Student: The target is holo-[acyl-carrier-protein] synthase from the Terrabacteria group, and the binder is a nanobody.
Target sequence: MKGIGIDIIEIGRIKDAVNNYGEKFLRRVYSPTEIKYCTRQKAYRIPELAVRFAAKEAYSKAMGTGIKGFGRSNRGLEWQDIEIVNNQDGKPHLSFQGKILDNVQVSLSHSRDYAVASVYVES
Starting nanobody sequence: QVQLVESGGGLVQPGRSLRLSCAASGYTVSEYVNAWYRQAPGKQRELVASILFGDSTIYADSVKGRFTISRDNGKNTVYLQMNSLKPEDTAVYYCNVGSTRYWGQGTQVTVSS

In silico complex, binder last:
Amino acid sequence: MKGIGIDIIEIGRIKDAVNNYGEKFLRRVYSPTEIKYCTRQKAYRIPELAVRFAAKEAYSKAMGTGIKGFGRSNRGLEWQDIEIVNNQDGKPHLSFQGKILDNVQVSLSHSRDYAVASVYVES
Amino acid sequence: QVQLVESGGGLVQPGRSLRLSCAASGYTVSEYVNAWYRQAPGKQRELVASILFGDSTIYADSVKGRFTISRDNGKNTVYLQMNSLKPEDTAVYYCNVGSTRYWGQGTQVTVSS
């Protein structure tokens, strides 16, 4: 199955979620590995969190599965099952349930105010 | 099915070293993100180290420079070399794969005079 997904998000929305919900938000959406990558000396790198949030949404769009909402939603992929992991050069890759996916390409970018991610899935 | 079997824990004095091993079956370690976590009494389980594709690694601040995660793809085994051990490293250490899905039974590490 082939698919493409794109998502754009305001970085401020992620900043607000972190400020308002802290670890509850972070542990719902990100793996501990992702949180560690996005943390520098106890400060969160909000743009990196935002672009990973967008990437997980983009992946769910490319798969056509949706992603679980907060609260009582049971539909879609689990947020933590989708991980954005980086090599030593900083190139992002996507893993699903821990498996690094060779058939998926991900590109991440952000400006001051917006984060965008694109995901291409080749079956 | 995925199985993770930790070994190498024990009681050691501060400043000494231990090497933990995680023998994996049911998946290929080189294709997955593998991690070590630990849980001290009365505390939540915390990430110690992850090994990613291309052998990229991530460490908790408290262990950086002292612990090294590695893997041997031929033996399908993940390692944690633990040097300069401190009493605060005392915990049950768990091998992990599949994000939060698969865990070993854990191996106790105790650092005490």
The structures here are computer predictions, and the verdicts on binding are derived from scoring those predicted interfaces, not from any measurement. The first design carries one mutation, Y59->K in CDR2. What does it do?

Tutor: It ranks better than the starting design, so K59 is carried forward. The contacts don't show why. Y59 sits at the edge of the interface, only grazing the target's K36, a helix residue, and K59 does much the same. The aromatic ring is exchanged for a flexible, positively charged chain, with no new partner on the target to account for the gain. Residue numbers, by the way, simply count along each chain; they don't follow an antibody scheme.

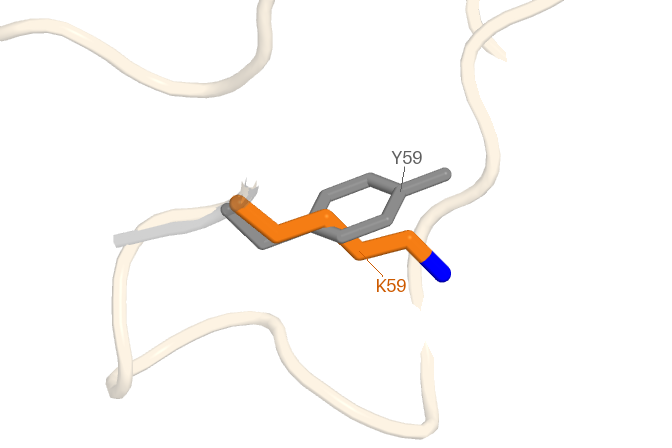
Close-up of Y59->K, with the old side chain in gray and the new one in orange; target residues would be blue, but none is close enough to be drawn. Throughout, dashed lines are the polar contacts of just the one model drawn; the text counts only contacts that most of the models share.

Student: Next is CDR3, with S99->N on the best design so far. The serine's side chain hydrogen-bonds to the backbone of the target's Q80. Does asparagine change the ranking?

Tutor: The two rank about level, so S99 stays in the best design so far. N99 keeps the hydrogen bond to the backbone of Q80, at a helix, and its longer side chain also rests against S31 in a target loop. Both residues are polar and able to hydrogen-bond, which probably explains why the exchange is tolerated. The extra contact brings no visible benefit by itself.

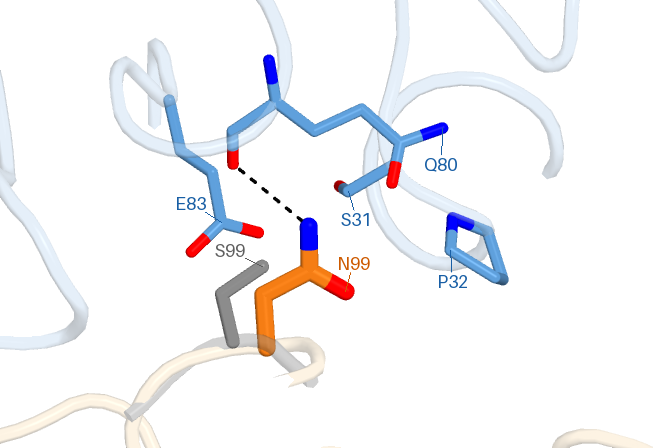
Close-up of S99->N, with target residues S31, P32, Q80 and E83.

Student: Now four mutations together: L52->F, S56->N and I58->L in CDR2, and S99->D in CDR3. How does that design fare?

Tutor: It ranks far worse, and none of the four is kept. Much of CDR2 looks intact: F52 still touches T33 and V85, N56 hydrogen-bonds to the backbone of N86 and N87, and L58 still covers K36 and Y37 while reaching T33. The clearest trouble is in CDR3. D99 gives up the bond to Q80's backbone for one to the target's S31, and it sits near E83, which is also negative. That repulsion may contribute, but with four changes at once the blame can't be assigned.

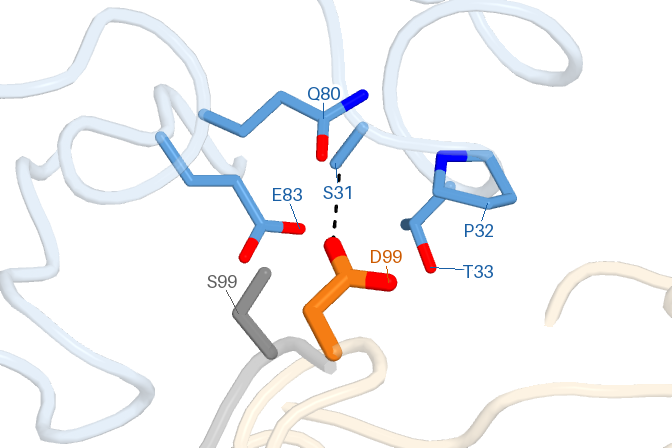
Close-up of S99->D, with target residues S31, P32, T33, Q80 and E83.

Student: Another group of four: S30->D in CDR1, L52->K and K59->R in CDR2, and R101->T in CDR3. What happens to the interface?

Tutor: This design comes out far behind in the prediction, and the model doesn't settle on a reliable placement, so the new contacts can't be read. What was at stake is clearer. L52 lies against T33 and V85, and R101 forms a salt bridge with the target's D81 while covering Q97. A lysine puts charge where a greasy side chain was, and threonine cannot form R101's salt bridge. Either could hurt, though the group doesn't separate them. S30 had no steady contact to lose, and K59 had very little.

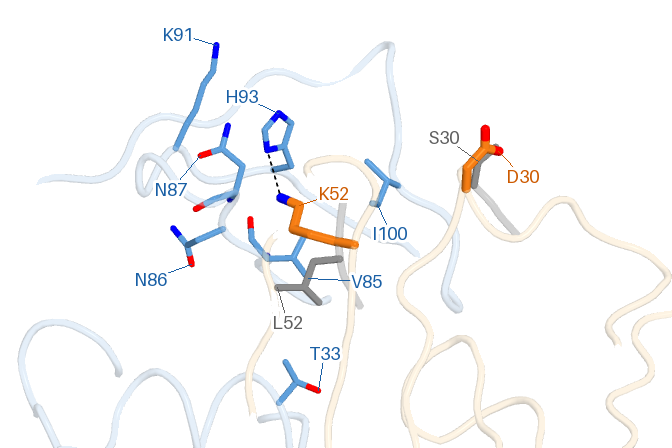
Close-up of L52->K and S30->D, with target residues T33, V85, N86, N87, K91, H93 and I100.

Student: Then E31->G and Y32->F in CDR1, with F53->S and I58->F in CDR2. Does this combination hold up?

Tutor: No, it ranks far worse, and the best design so far is unchanged. CDR1 survives well: G31 keeps its backbone-to-backbone hydrogen bond with I100, and F32 still lies on G98 and K99. F58 touches T33 and Y37 but no longer covers K36. The largest visible loss is at position 53, where F53 had filled a patch formed by N87, H93 and I100, and S53 scarcely reaches it. Losing that bulk is a plausible cause, not a proven one, since four residues changed together.

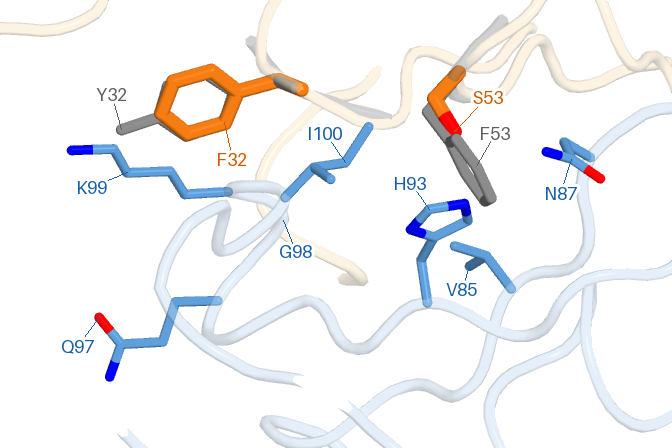
Close-up of Y32->F and F53->S, with target residues V85, N87, H93, Q97, G98, K99 and I100.

Student: Back to a single mutation, T100->R in CDR3. The threonine only brushes Q80. What does a long, charged side chain do there?

Tutor: It leaves the ranking about where it was, so T100 stays. R100 does find a partner: it lies along Q80 and hydrogen-bonds to it. Meanwhile the neighboring S99 loses its own bond to Q80's backbone. One contact gained and one lost may roughly cancel, which would fit the flat result.

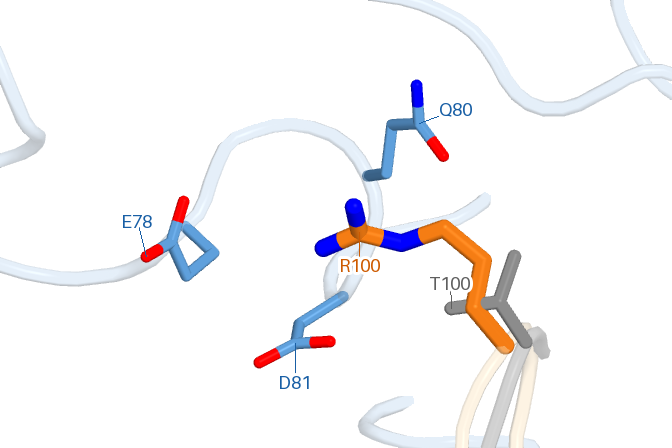
Close-up of T100->R, with target residues E78, Q80 and D81.

Student: And S50->T, in CDR2? The serine hydrogen-bonds to the target's T33.

Tutor: Again there is no real change in rank, and S50 remains. T50 makes the same hydrogen bond to T33, on a target helix, and touches the same residue. Threonine is serine plus a methyl group, so it is unsurprising that the contact carries over.

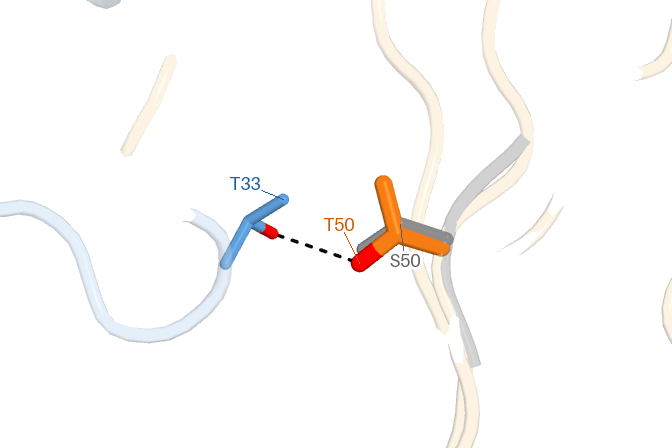
Close-up of S50->T, with target residue T33.

Student: Here is V33->S in CDR1, L52->W and I58->R in CDR2, and S99->N in CDR3, all in one design. Where does it land?

Tutor: It is predicted to bind far worse, with no trustworthy placement on the target, so the new side chains can't be judged by contacts. In the best design so far, V33 touches I100 and its backbone pairs with G98, L52 meets T33 and V85, and I58 covers K36 and Y37. This design makes one of those three greasy residues small and polar, one charged and one much bulkier. Disrupting that surface is a likely problem, but no single change can be named. S99->N was neutral alone, so it is the least suspect.

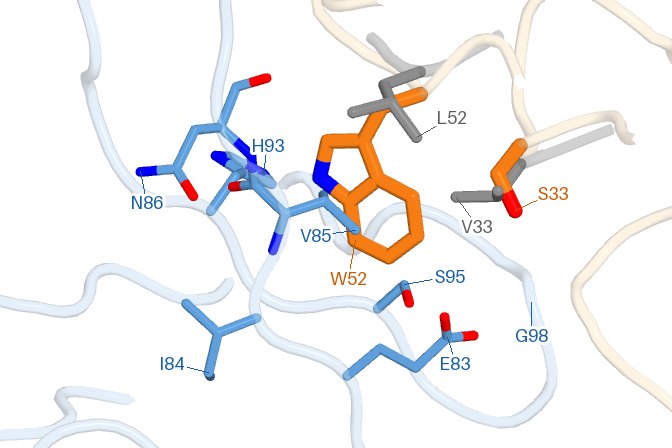
Close-up of L52->W and V33->S, laid onto the earlier design's pose, with target residues E83, I84, V85, N86, H93, S95 and G98.

Student: The next design has V33->T, I58->V, K59->Y and R101->Y. Some of those look like small steps. How does it rank?

Tutor: Far worse, and once more the predicted placement is too uncertain to interpret. V33->T and I58->V are modest in size, though threonine is more polar than valine. R101->Y removes the positive charge that pairs with D81, a reasonable suspect given that salt bridge. K59->Y undoes the mutation that ranked better earlier. The contacts can't apportion the loss among them.

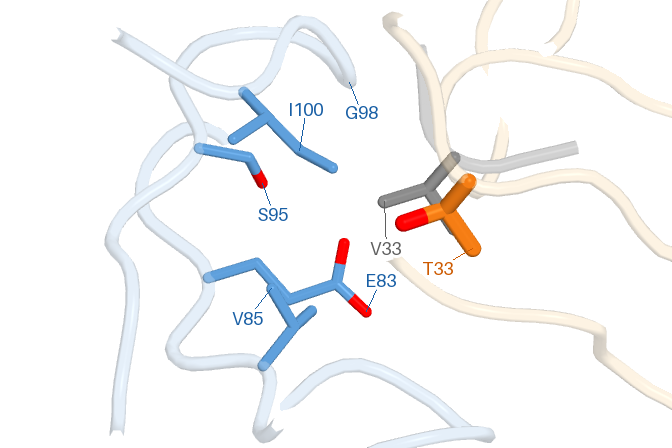
Close-up of V33->T, with target residues E83, V85, S95, G98 and I100.

Student: Now S56->L alone, in CDR2. The serine bonds to the backbone of N86 and touches N87 and Q88. Can leucine replace it?

Tutor: Not well: the design ranks worse, and S56 stays. L56 loses the hydrogen bond and only skims N86, N87 and Q88. This part of the target is polar, and leucine's side chain can't hydrogen-bond, which likely explains the drop. Because this is a single mutation, the loss belongs to position 56.

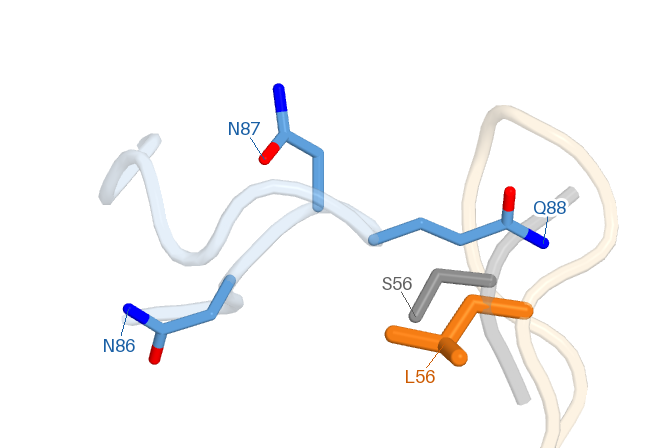
Close-up of S56->L, with target residues N86, N87 and Q88.

Student: Next come S30->F, Y32->E and V33->Q in CDR1, with F53->S in CDR2. What is the verdict?

Tutor: This one falls far behind in the prediction, and the model again gives no dependable placement. Before the change, Y32 lies on G98 and K99, V33 on I100, and F53 on N87, H93 and I100. Three of the four mutations swap apolar or aromatic contact residues for polar or charged ones, so a weakened greasy contact is a fair inference. Which swap matters most stays open.

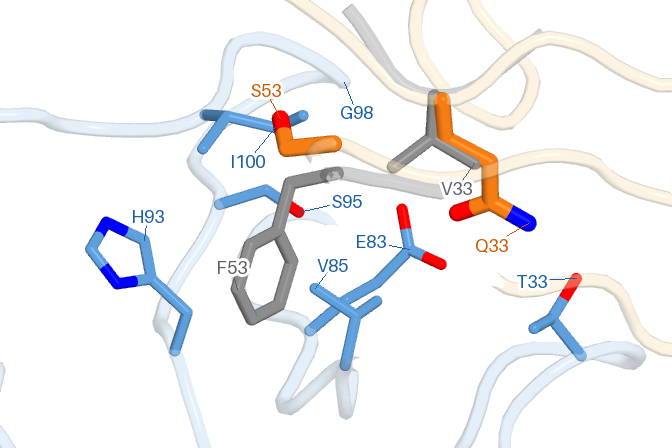
Close-up of V33->Q and F53->S, laid onto the earlier design's pose, with target residues T33, E83, V85, H93, S95, G98 and I100.

Student: Position 52 again, this time L52->I by itself. Does such a subtle change register?

Tutor: It does: the design ranks better, and I52 joins K59 in the best design so far. I52 keeps its contact with V85, on a target strand, but no longer touches T33. Nearby, D55 now rests against Q88. Leucine and isoleucine have the same size and greasiness and differ only in branching, so the listed contacts don't clearly explain the gain.

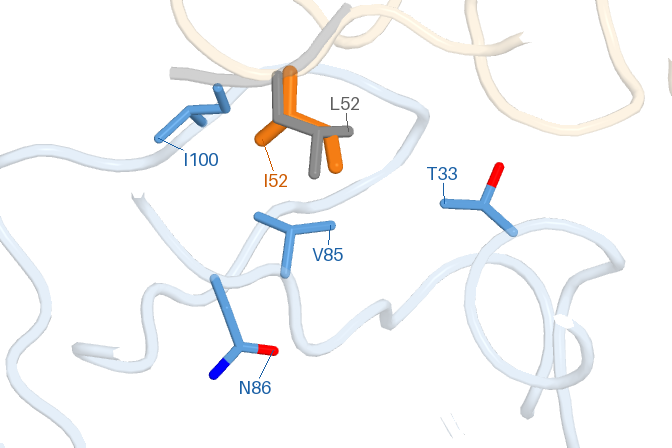
Close-up of L52->I, with target residues T33, V85, N86 and I100.

Student: On that background, try F53->R, D55->Y and K59->R in CDR2, plus R101->K in CDR3. What comes of it?

Tutor: It ranks far worse, despite some new contacts. R53 forms a salt bridge with the target's D102 but keeps only I100 from the old patch. Y55 touches N87 and Q88, and the backbone at R59 hydrogen-bonds to K36. Against that, K101 loses the salt bridge with D81 and barely meets Q97, while S99 loses its bond to Q80. The gains apparently don't repay the losses, though the individual shares are unknown.

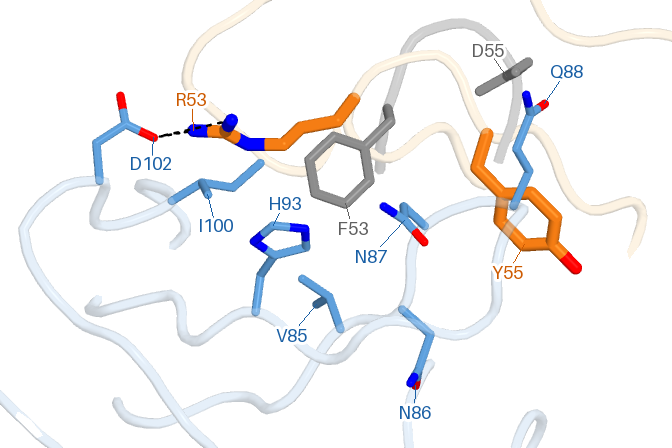
Close-up of F53->R and D55->Y, with target residues V85, N86, N87, Q88, H93, I100 and D102.

Student: What if I52 becomes tyrosine, I52->Y, with nothing else changed?

Tutor: That design ranks worse, so I52 stays. Y52 still touches V85 and adds contact with N86, including a hydrogen bond to its backbone. But S56 shifts its own bond from N86 to Q88, and D55 lets go of Q88. The larger side chain probably disturbs its neighbors more than its new bond helps.

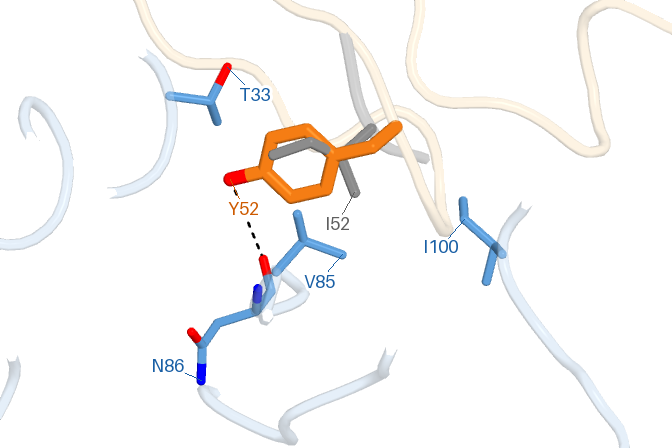
Close-up of I52->Y, with target residues T33, V85, N86 and I100.

Student: And F53->I, alone? That removes the ring but keeps the position greasy.

Tutor: It ranks about the same, and F53 is retained. I53 still covers N87, H93 and I100, though it no longer reaches N86, and D55 loses Q88. Apparently a greasy side chain of reasonable size is enough here, and an aromatic ring isn't essential.

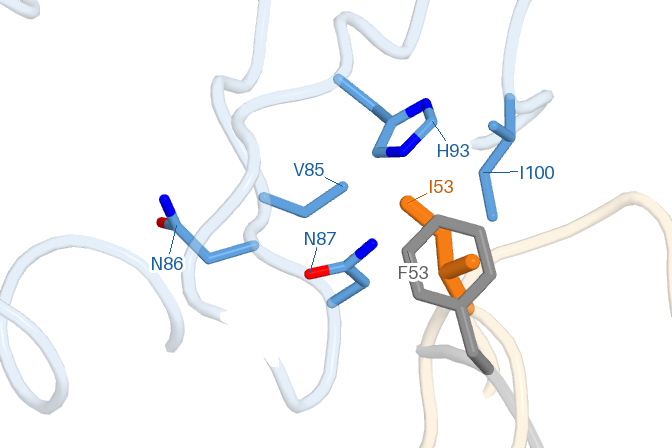
Close-up of F53->I, with target residues V85, N86, N87, H93 and I100.

Student: Now T28->D in CDR1, S50->T in CDR2, and S99->N with T100->R in CDR3, together. Three of these were level when tried singly. Does the combination differ?

Tutor: Yes, it ranks better, and all four are carried forward. T50 keeps its bond to T33. N99 holds Q80's backbone and touches S31, while R100 lies on Q80 and hydrogen-bonds to the backbone of R27. So here R100 coexists with the bond at position 99, which was lost when T100->R was tried alone. V33 also gains contact with V85. D28 touches nothing steadily, and it was never tested by itself, so the credit can't be divided.

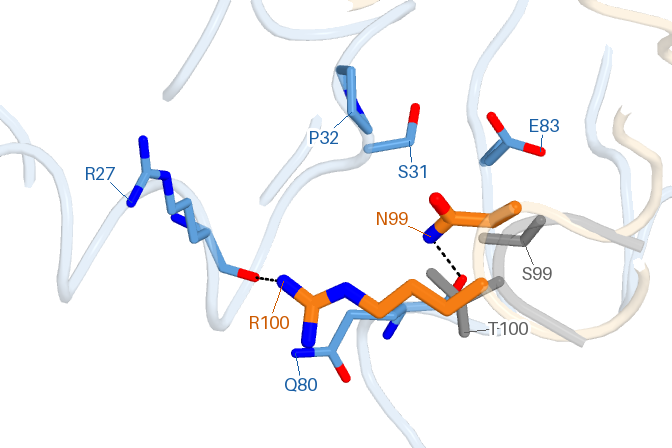
Close-up of S99->N and T100->R, with target residues R27, S31, P32, Q80 and E83.

Student: So which design finishes on top, and what does this target want from a binder?

Tutor: That design is the overall best, and it ranks far better than the start. It carries T28->D, S50->T, L52->I, Y59->K, S99->N and T100->R.
Final nanobody sequence: QVQLVESGGGLVQPGRSLRLSCAASGYDVSEYVNAWYRQAPGKQRELVATIIFGDSTIKADSVKGRFTISRDNGKNTVYLQMNSLKPEDTAVYYCNVGNRRYWGQGTQVTVSS

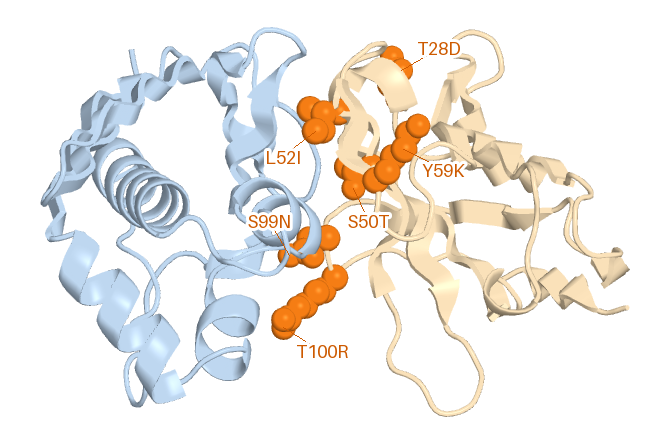
The whole final complex, with the target in pale blue, the binder in pale orange, and the side chains that differ from the start as orange spheres.

The predictions favor a greasy center with polar contacts around it. At 52, facing V85, they favor a compact aliphatic residue: isoleucine over leucine, with tyrosine worse. At 53, phenylalanine and isoleucine serve equally against N87, H93 and I100, while serine and arginine appear only in failing groups. V33 and I58 also look worth keeping greasy, but their replacements were never tested alone.

Around that center, position 56 wants a small polar residue such as serine for N86's backbone; leucine is worse. Position 50 accepts serine or threonine for T33. Position 99 accepts serine or asparagine for Q80's backbone, while aspartate, near E83, is a doubtful choice. Arginine at 100 is neutral alone and part of the best combination. R101 is best left to pair with D81, since every group that changed it fell far behind, though other mutations came along each time. D61's salt bridge with K36 was never tested, and lysine at 59 is favored for reasons the contacts don't reveal.

The main things to avoid are bulk at 52, a greasy side chain at 56, and, more tentatively, polar or charged replacements in the greasy center.